# Fitting a nanobody to a hydrophobic patch with polar edges

How does a binder cover a greasy surface without stranding the polar groups around it? That is the problem at this site on (3R)-hydroxymyristoyl-ACP dehydratase from Candidatus Accumulibacter, where hydrophobic side chains lie among exposed backbone and charged residues. Our binder is a nanobody, with three binding loops, CDR1 to CDR3, on a supporting framework.

Target sequence: MCLMPHVQQIRIDDTSATLQLTVVPSLDYFPGHFPNHPILPGVVQVDWVVRLARQYLGVRCTGFSALRALKFSAPILPGRRLSLQIDWSPERQCLDFAYCDGKRPMSSGQIFFAIGAAG

Starting nanobody: EVQLVESGGGLVRAGGSLRLSCAASLRTFSSSVLEMGWFRQDPGKEREFVAAIELGDGETSYPDSVKGRFTISKDNARNAVYLQMNNLKPEDTAVYYCAVLIELGSNGLFGYYWGQGTQVTVSS

Predicted starting complex, target first:
Amino acid sequence: MCLMPHVQQIRIDDTSATLQLTVVPSLDYFPGHFPNHPILPGVVQVDWVVRLARQYLGVRCTGFSALRALKFSAPILPGRRLSLQIDWSPERQCLDFAYCDGKRPMSSGQIFFAIGAAG
Amino acid sequence: EVQLVESGGGLVRAGGSLRLSCAASLRTFSSSVLEMGWFRQDPGKEREFVAAIELGDGETSYPDSVKGRFTISKDNARNAVYLQMNNLKPEDTAVYYCAVLIELGSNGLFGYYWGQGTQVTVSS
């Protein structure tokens, strides 16, 4: 079963998308393990941006080059309703993303793809 | 540059166990691994998140589909994580990919890398 956000609404404007998301229900603790604070992992946050950009913005690059300006300002908890802004710059081969809870920034960054890696 | 070495996949009968390993080899000097995780993918489907662990504080995350059966653990000295998979079911059959988030130096540059995957096959 895929762990993906529930997309409530989406607005596409040229190479940009604004998505209203619900983070799926909380992950549970294993019996006998130290209790964990359920926080949406950074690797999942990055993976979601790439997958949603491919799905809704038609991004076709496959070669990751780098992440820049990555910022995790506040933890994203299960069950939260968020906005995700994705801006695709084909000239720079870059996705800019920002997750927000209302006006509160949660995380942001830039995902660069290798020029000429589209194959 | 970063290399990921995955191992531990294979063929196992339902109810059995496997332990996957992933080690990140950092070739750059002041780089540090922030988070490692596992994803899996059936042919023709989107990737499914399986487990993640922050190397700093040890916080772990799992979806309900593997809850109670899979455990991720870390070895910070080796920049490695392990996925213990118990009570395996045929629906756990997939290619398992390690993913890593790395801070490259101290200048706000980060890397997000995936391994080549290791096949896990669970037979009835």

All structures and binding outcomes here are computed, not measured. Numbering runs sequentially along each chain, and residues belong to the nanobody unless marked as the target's.

## Trial 1: Positions 35 and 61

Problem: E35 in CDR1 hydrogen-bonds to the backbone of target G42 and V43, and S61 in CDR2 to that of target I39. What does E35I/S61R do?

Solution: It comes out far behind the start in the prediction, with no reliable pose. Isoleucine's side chain cannot hydrogen-bond and arginine may crowd the interface, so either could be responsible.

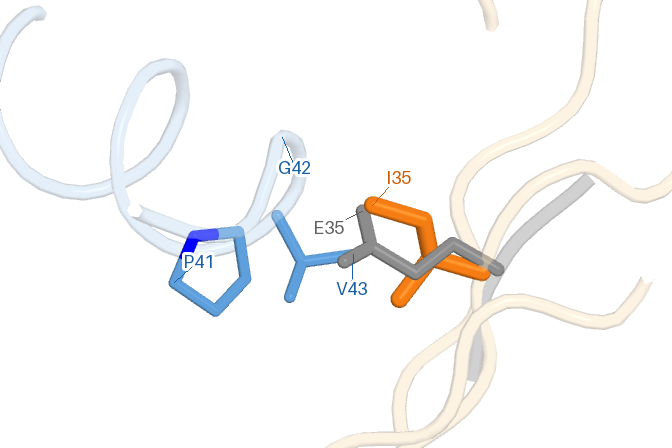
E35I overlaid on the earlier pose near target P41, G42 and V43, with the old side chain gray, the new one orange and target residues blue. Here and below, any dashes link polar atoms that lie close in one sampled model; the discussion ignores those that don't recur across predictions.

## Trial 2: CDR1 and CDR3 together

Problem: Alongside E35, CDR3 meets the target: L101 against L70 and F72, L109 against R68, and Y112 against V43, V46, F64 and L67. How does E35T/L101Q/L109F/Y112H fare?

Solution: This is a much poorer predicted binder, and its placement is uncertain. Glutamine and histidine probably suit those greasy surfaces badly, though neither is tested alone.

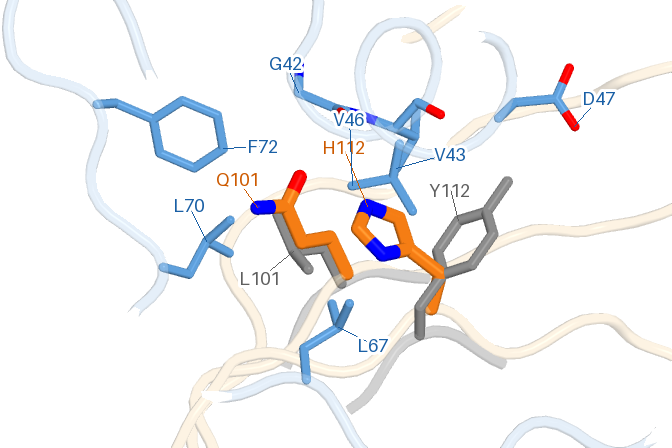
Y112H and L101Q overlaid on the earlier pose, near target V43, V46, L67, L70 and F72.

## Trial 3: Larger CDR3 side chains

Problem: L101, L109 and Y112 all rest on the target, while G111 grazes target L67. What happens with L101F/L109F/G111F/Y112R?

Solution: The variant falls far behind in the prediction, again without a dependable pose. Extra bulk or a charge among hydrophobic residues could explain it.

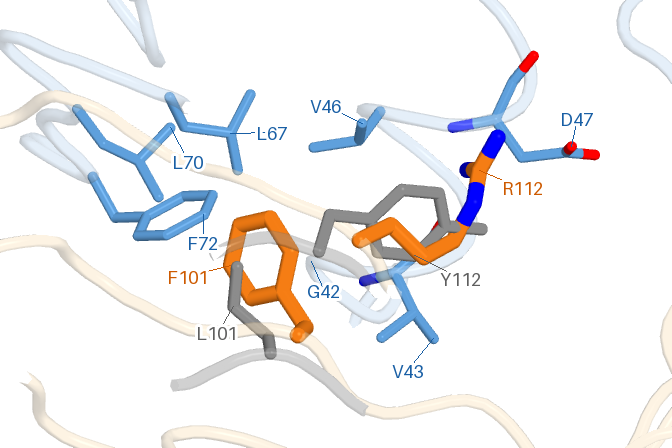
Y112R and L101F overlaid on the earlier pose, near target V43, V46, L67, L70 and F72.

## Trial 4: Changes in every loop

Problem: L34 and G56 have no lasting contact, E35 bonds to target backbone, and F110 lies on target L67 and L70. What about L34Y/E35D/G56S/F110W?

Solution: It comes out ahead in the prediction and becomes the best design so far. Y34 and W110 both reach target F72, the shorter D35 keeps the backbone hydrogen bonds, and S56 stays clear. Added aromatic packing is a plausible reason.

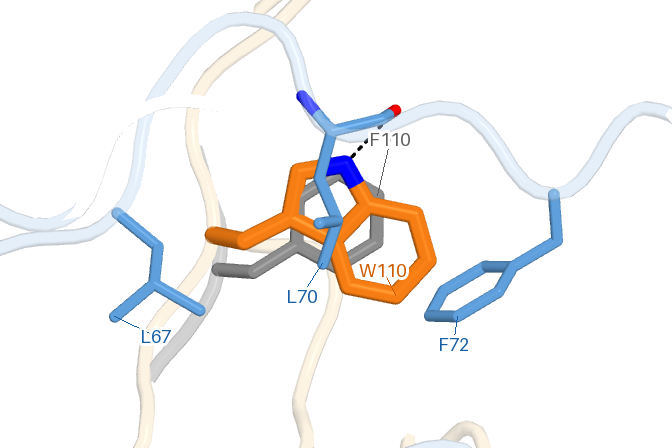
F110W beside target L67, L70 and F72.

## Trial 5: CDR2 acids and a hydroxyl

Problem: E54 brushes target I39, E59 leans on target P38, and Y112 hydrogen-bonds to the backbone of target V43. What follows from E54N/E59S/Y112F?

Solution: The result is a better predicted binder, and all three mutations carry forward. F112 gives up the hydrogen bond but keeps the ring's packing, while N54 and S59 make little contact. The hydroxyl seems dispensable, and shedding acids near the interface may help.

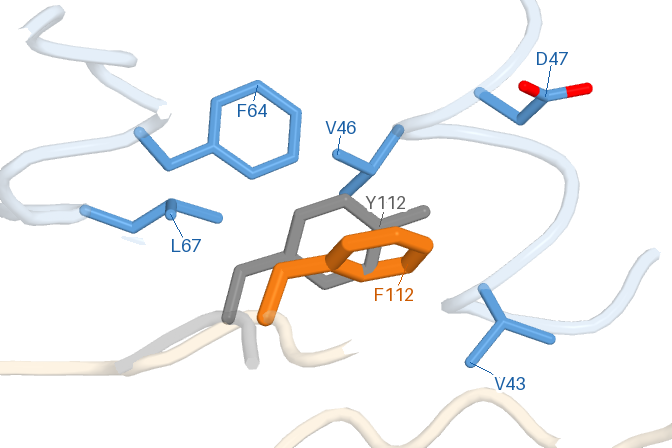
Y112F among target V43, V46, D47, F64 and L67.

## Trial 6: Aliphatic replacements

Problem: Y34 meets target F72, L109 meets target R68, and E103 has no regular partner. How does Y34L/E103L/L109I compare?

Solution: It lands far behind the best design so far in the prediction, with no trustworthy pose. Losing the ring or branching position 109 nearer the backbone may disturb packing.

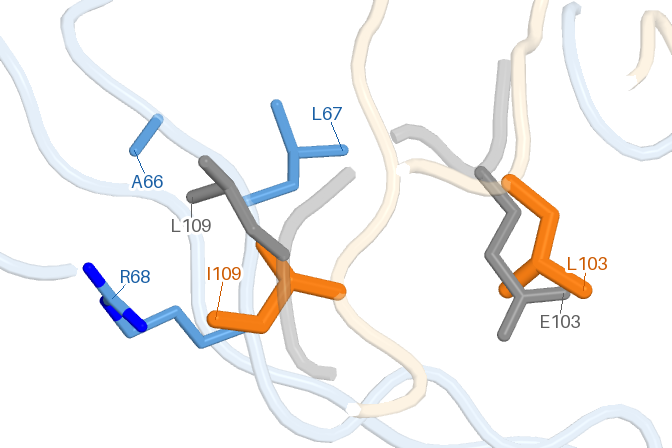
L109I and E103L overlaid on the earlier pose, near target A66, L67 and R68.

## Trial 7: Amides in CDR1

Problem: Y34 touches target F72, D35 bonds to the backbone of target G42 and V43, and V100 skims target V43. What does Y34N/D35N/V100I change?

Solution: The prediction puts it far behind. N34 and I100 keep their contacts, but N35 loses the hydrogen bonds, and W110 and F112 shed some packing. A carboxylate probably suits these backbone NH groups better than an amide.

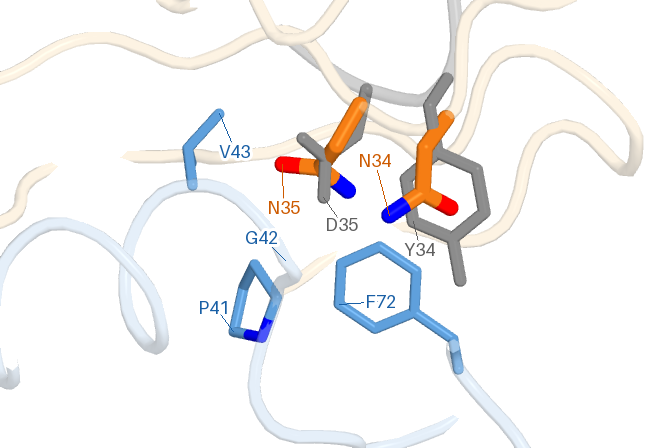
D35N and Y34N near target P41, G42, V43 and F72.

## Trial 8: Two serines

Problem: Neither D57 in CDR2 nor G105 in CDR3 holds a contact with the target. Does D57S/G105S matter?

Solution: It is a better predicted binder and takes over as the best design so far. Neither serine engages the target, so the contacts do not explain the gain.

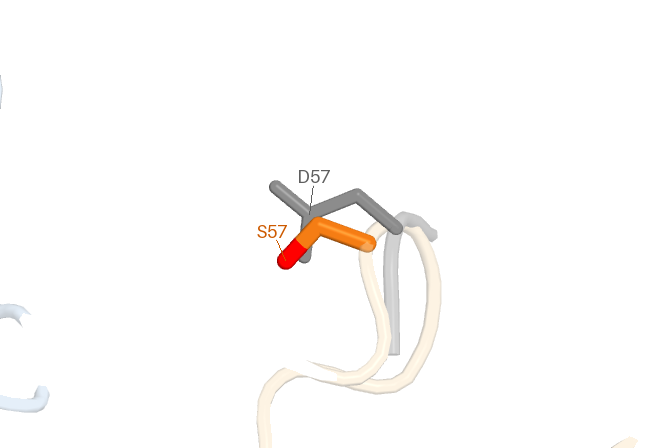
D57S, with no target residue near enough to draw.

## Trial 9: Moving charge along CDR3

Problem: E103 is free, N107 and L109 lie by target R68, and W110 covers target L67, L70 and F72 while pairing backbones with target L67. What comes of E103L/N107E/L109D/W110Y?

Solution: A much poorer predicted binder emerges. Neither new acid pairs with target R68, and backbone bonds from positions 108 and 110 to target A69 and L67 disappear. The loop has probably loosened from this strand.

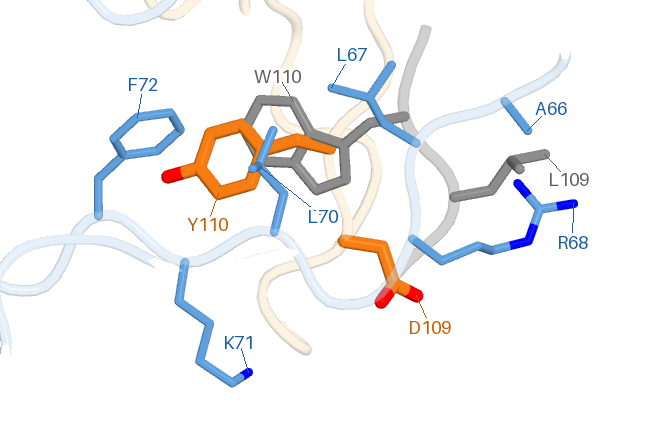
W110Y and L109D near target L67, R68, L70 and F72.

## Trial 10: Arginines and a proline

Problem: S32 and E103 lack steady partners, and N107 only brushes target R68. What is the effect of S32R/E103R/N107P?

Solution: It comes out about level in the prediction and is not kept. None of the new residues settles against the target, which may explain the tolerance.

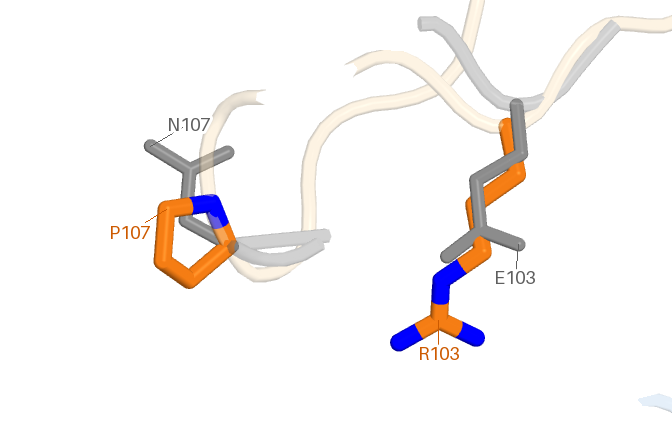
N107P and E103R, with no target residue close enough to show.

## Trial 11: Around the contact surface

Problem: S31 and L55 make no stable contact, and V100 grazes target V43. How does S31D/L55W/V100I do?

Solution: It comes out ahead in the prediction, so all three mutations stay. They add no direct packing, but Y34 and D35 now press on target G42, and N54 on target I39. The loops may be seated better.

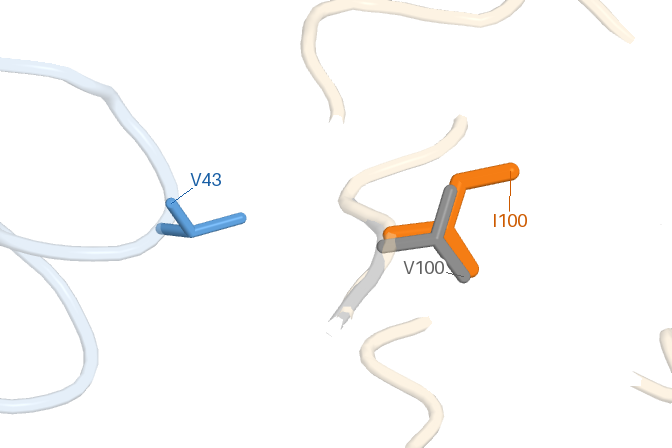
V100I beside target V43.

## Trial 12: Rings and a glycine

Problem: Y34 contacts target G42 and F72, I100 skims target V43, L109 meets target R68, and F112 sits on the hydrophobic patch. What does Y34F/I100G/L109F/F112H bring?

Solution: This is a far poorer predicted binder. F109 keeps its contact, but F34 loses target G42, H112 loses target L67, and L101 loses target V46. Thinner packing is a likely cause.

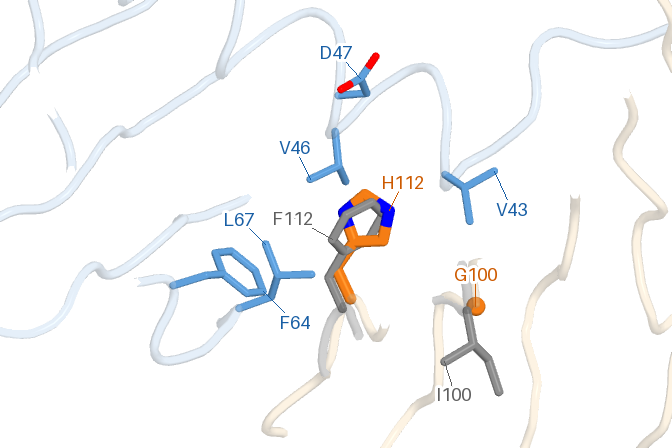
F112H and I100G near target V43, V46, F64 and L67.

## Trial 13: Added aromatic bulk

Problem: S59 bonds to the backbone of target H37, while I100, L109 and F112 line the CDR3 contact. How does S59Y/I100Y/L109Y/F112W compare?

Solution: It trails far behind in the prediction. Y59 loses the hydrogen bond, W112 trades target V43 for D47 and V50, and CDR1 sheds packing. Despite new contacts, the larger rings may disturb the fit.

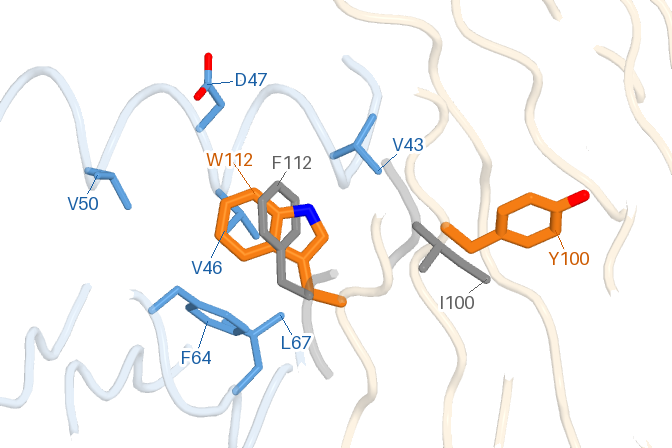
F112W and I100Y near target V43, V46, D47, V50, F64 and L67.

## Trial 14: Two small residues

Problem: S61 touches target M1 and P41 and bonds to the backbone of target I39, while G108 hovers by target A69. What about S61N/G108S?

Solution: The variant is a poorer predicted binder. N61 keeps the hydrogen bond but loses target M1, and S108 gains a backbone bond to target A69. These contacts offer no clear explanation.

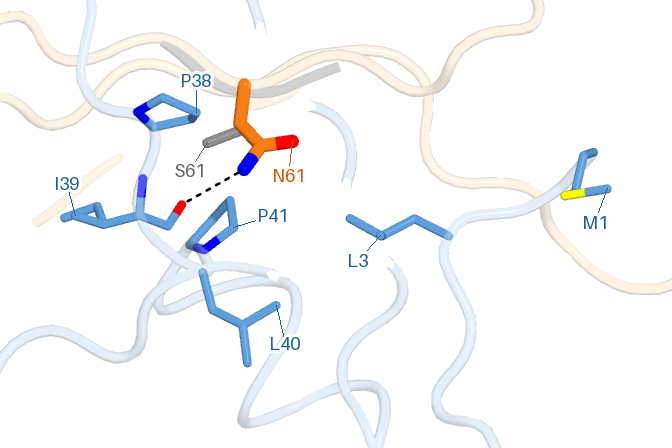
S61N near target M1, I39 and P41.

## Trial 15: Charges in CDR2, proline in CDR3

Problem: N54 and S61 engage target I39, and F112 covers target V43, V46, F64 and L67. What does N54R/S61D/F112P do?

Solution: It comes out far behind in the prediction. The pose shifts, all three new residues scarcely reach the target, and CDR1 loses packing. Removing the ring and the serine's hydrogen bond together probably unseats the nanobody.

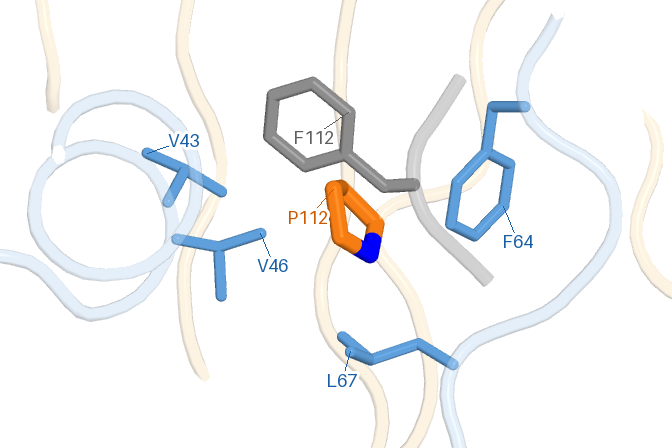
F112P near target V43, V46, F64 and L67.

## Trial 16: Polar residues in CDR3

Problem: I100 and G111 lightly touch target V43 and L67, respectively. How does I100D/G111Q fare?

Solution: The prediction places it far behind. Q111 bonds to the backbone of target S65, but L101 loses target V46. An acid at 100 may be costly beside hydrophobic residues, or the loop may need its glycine.

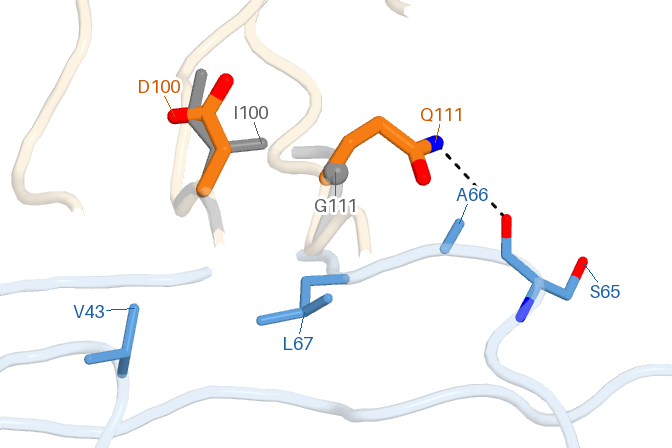
G111Q and I100D near target V43, S65, A66 and L67.

## Trial 17: Positions 34, 100 and 110

Problem: Y34 and W110 share target F72, and I100 brushes target V43. What happens with Y34N/I100V/W110Y?

Solution: It is a much poorer predicted binder. Y110 retains the tryptophan's contacts, but N34 hardly reaches target F72 and L101 leaves target V46. The missing ring at 34 is one suspect.

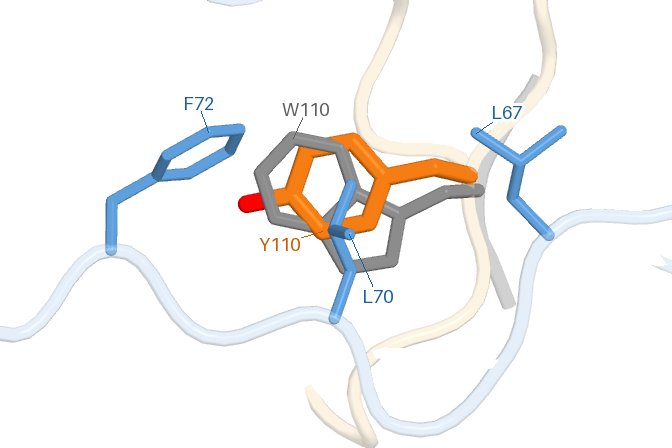
W110Y beside target L67, L70 and F72.

## Trial 18: Valines and a tyrosine

Problem: Y34 and W110 pack on the target, I100 grazes it, and I102 stays clear. What does Y34V/I100V/I102V/W110Y give?

Solution: This variant ends up far behind in the prediction. V34 only skims target F72, and Y110 keeps its backbone bond but packs only on target L70. Smaller side chains probably leave the patch poorly covered.

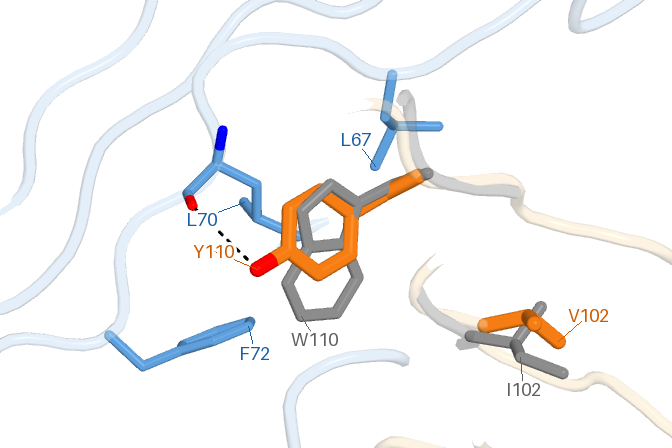
W110Y and I102V near target L67, L70 and F72.

## What this target wants

The overall best comes from trial 11 and also carries the mutations of trials 4, 5 and 8. It is a far better predicted binder than the start, with a confidently modelled interface.

Final nanobody: EVQLVESGGGLVRAGGSLRLSCAASLRTFSDSVYDMGWFRQDPGKEREFVAAINWSSGSTSYPDSVKGRFTISKDNARNAVYLQMNNLKPEDTAVYYCAILIELSSNGLWGFYWGQGTQVTVSS

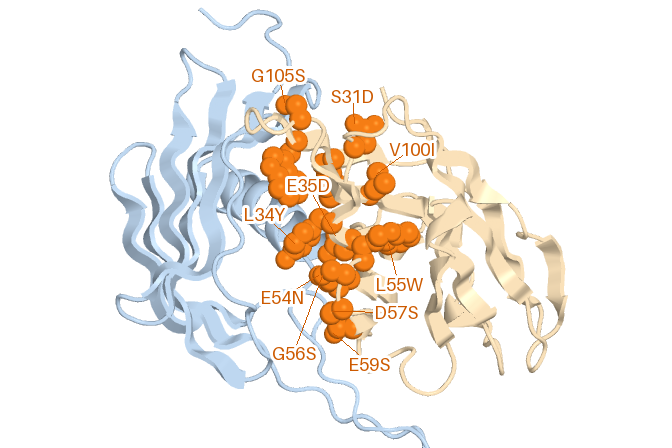
The final complex, with the target pale blue, the nanobody pale orange and side chains that differ from the start as orange spheres.

The predictions favor fitted hydrophobic cover: Y34, L101 and W110 around target F72, F112 on target V43, V46, F64 and L67, and L109 along target R68. In the framework, F39 and F49 cover target V43, V44 and P41 between them, and E46 pairs with target R51, though these positions go untested.

They also favor polar groups matched to exposed backbone: a carboxylate at 35 for target G42 and V43, serines at 59 and 61 for target H37 and I39, and the main chain of 110 against target L67.

Because mutations come in groups, individual credit remains uncertain. Still, the predictions disfavor variants that remove the acid at 35, shrink Y34 or W110, enlarge S61, replace L109, or put histidine, arginine, proline or tryptophan at 112.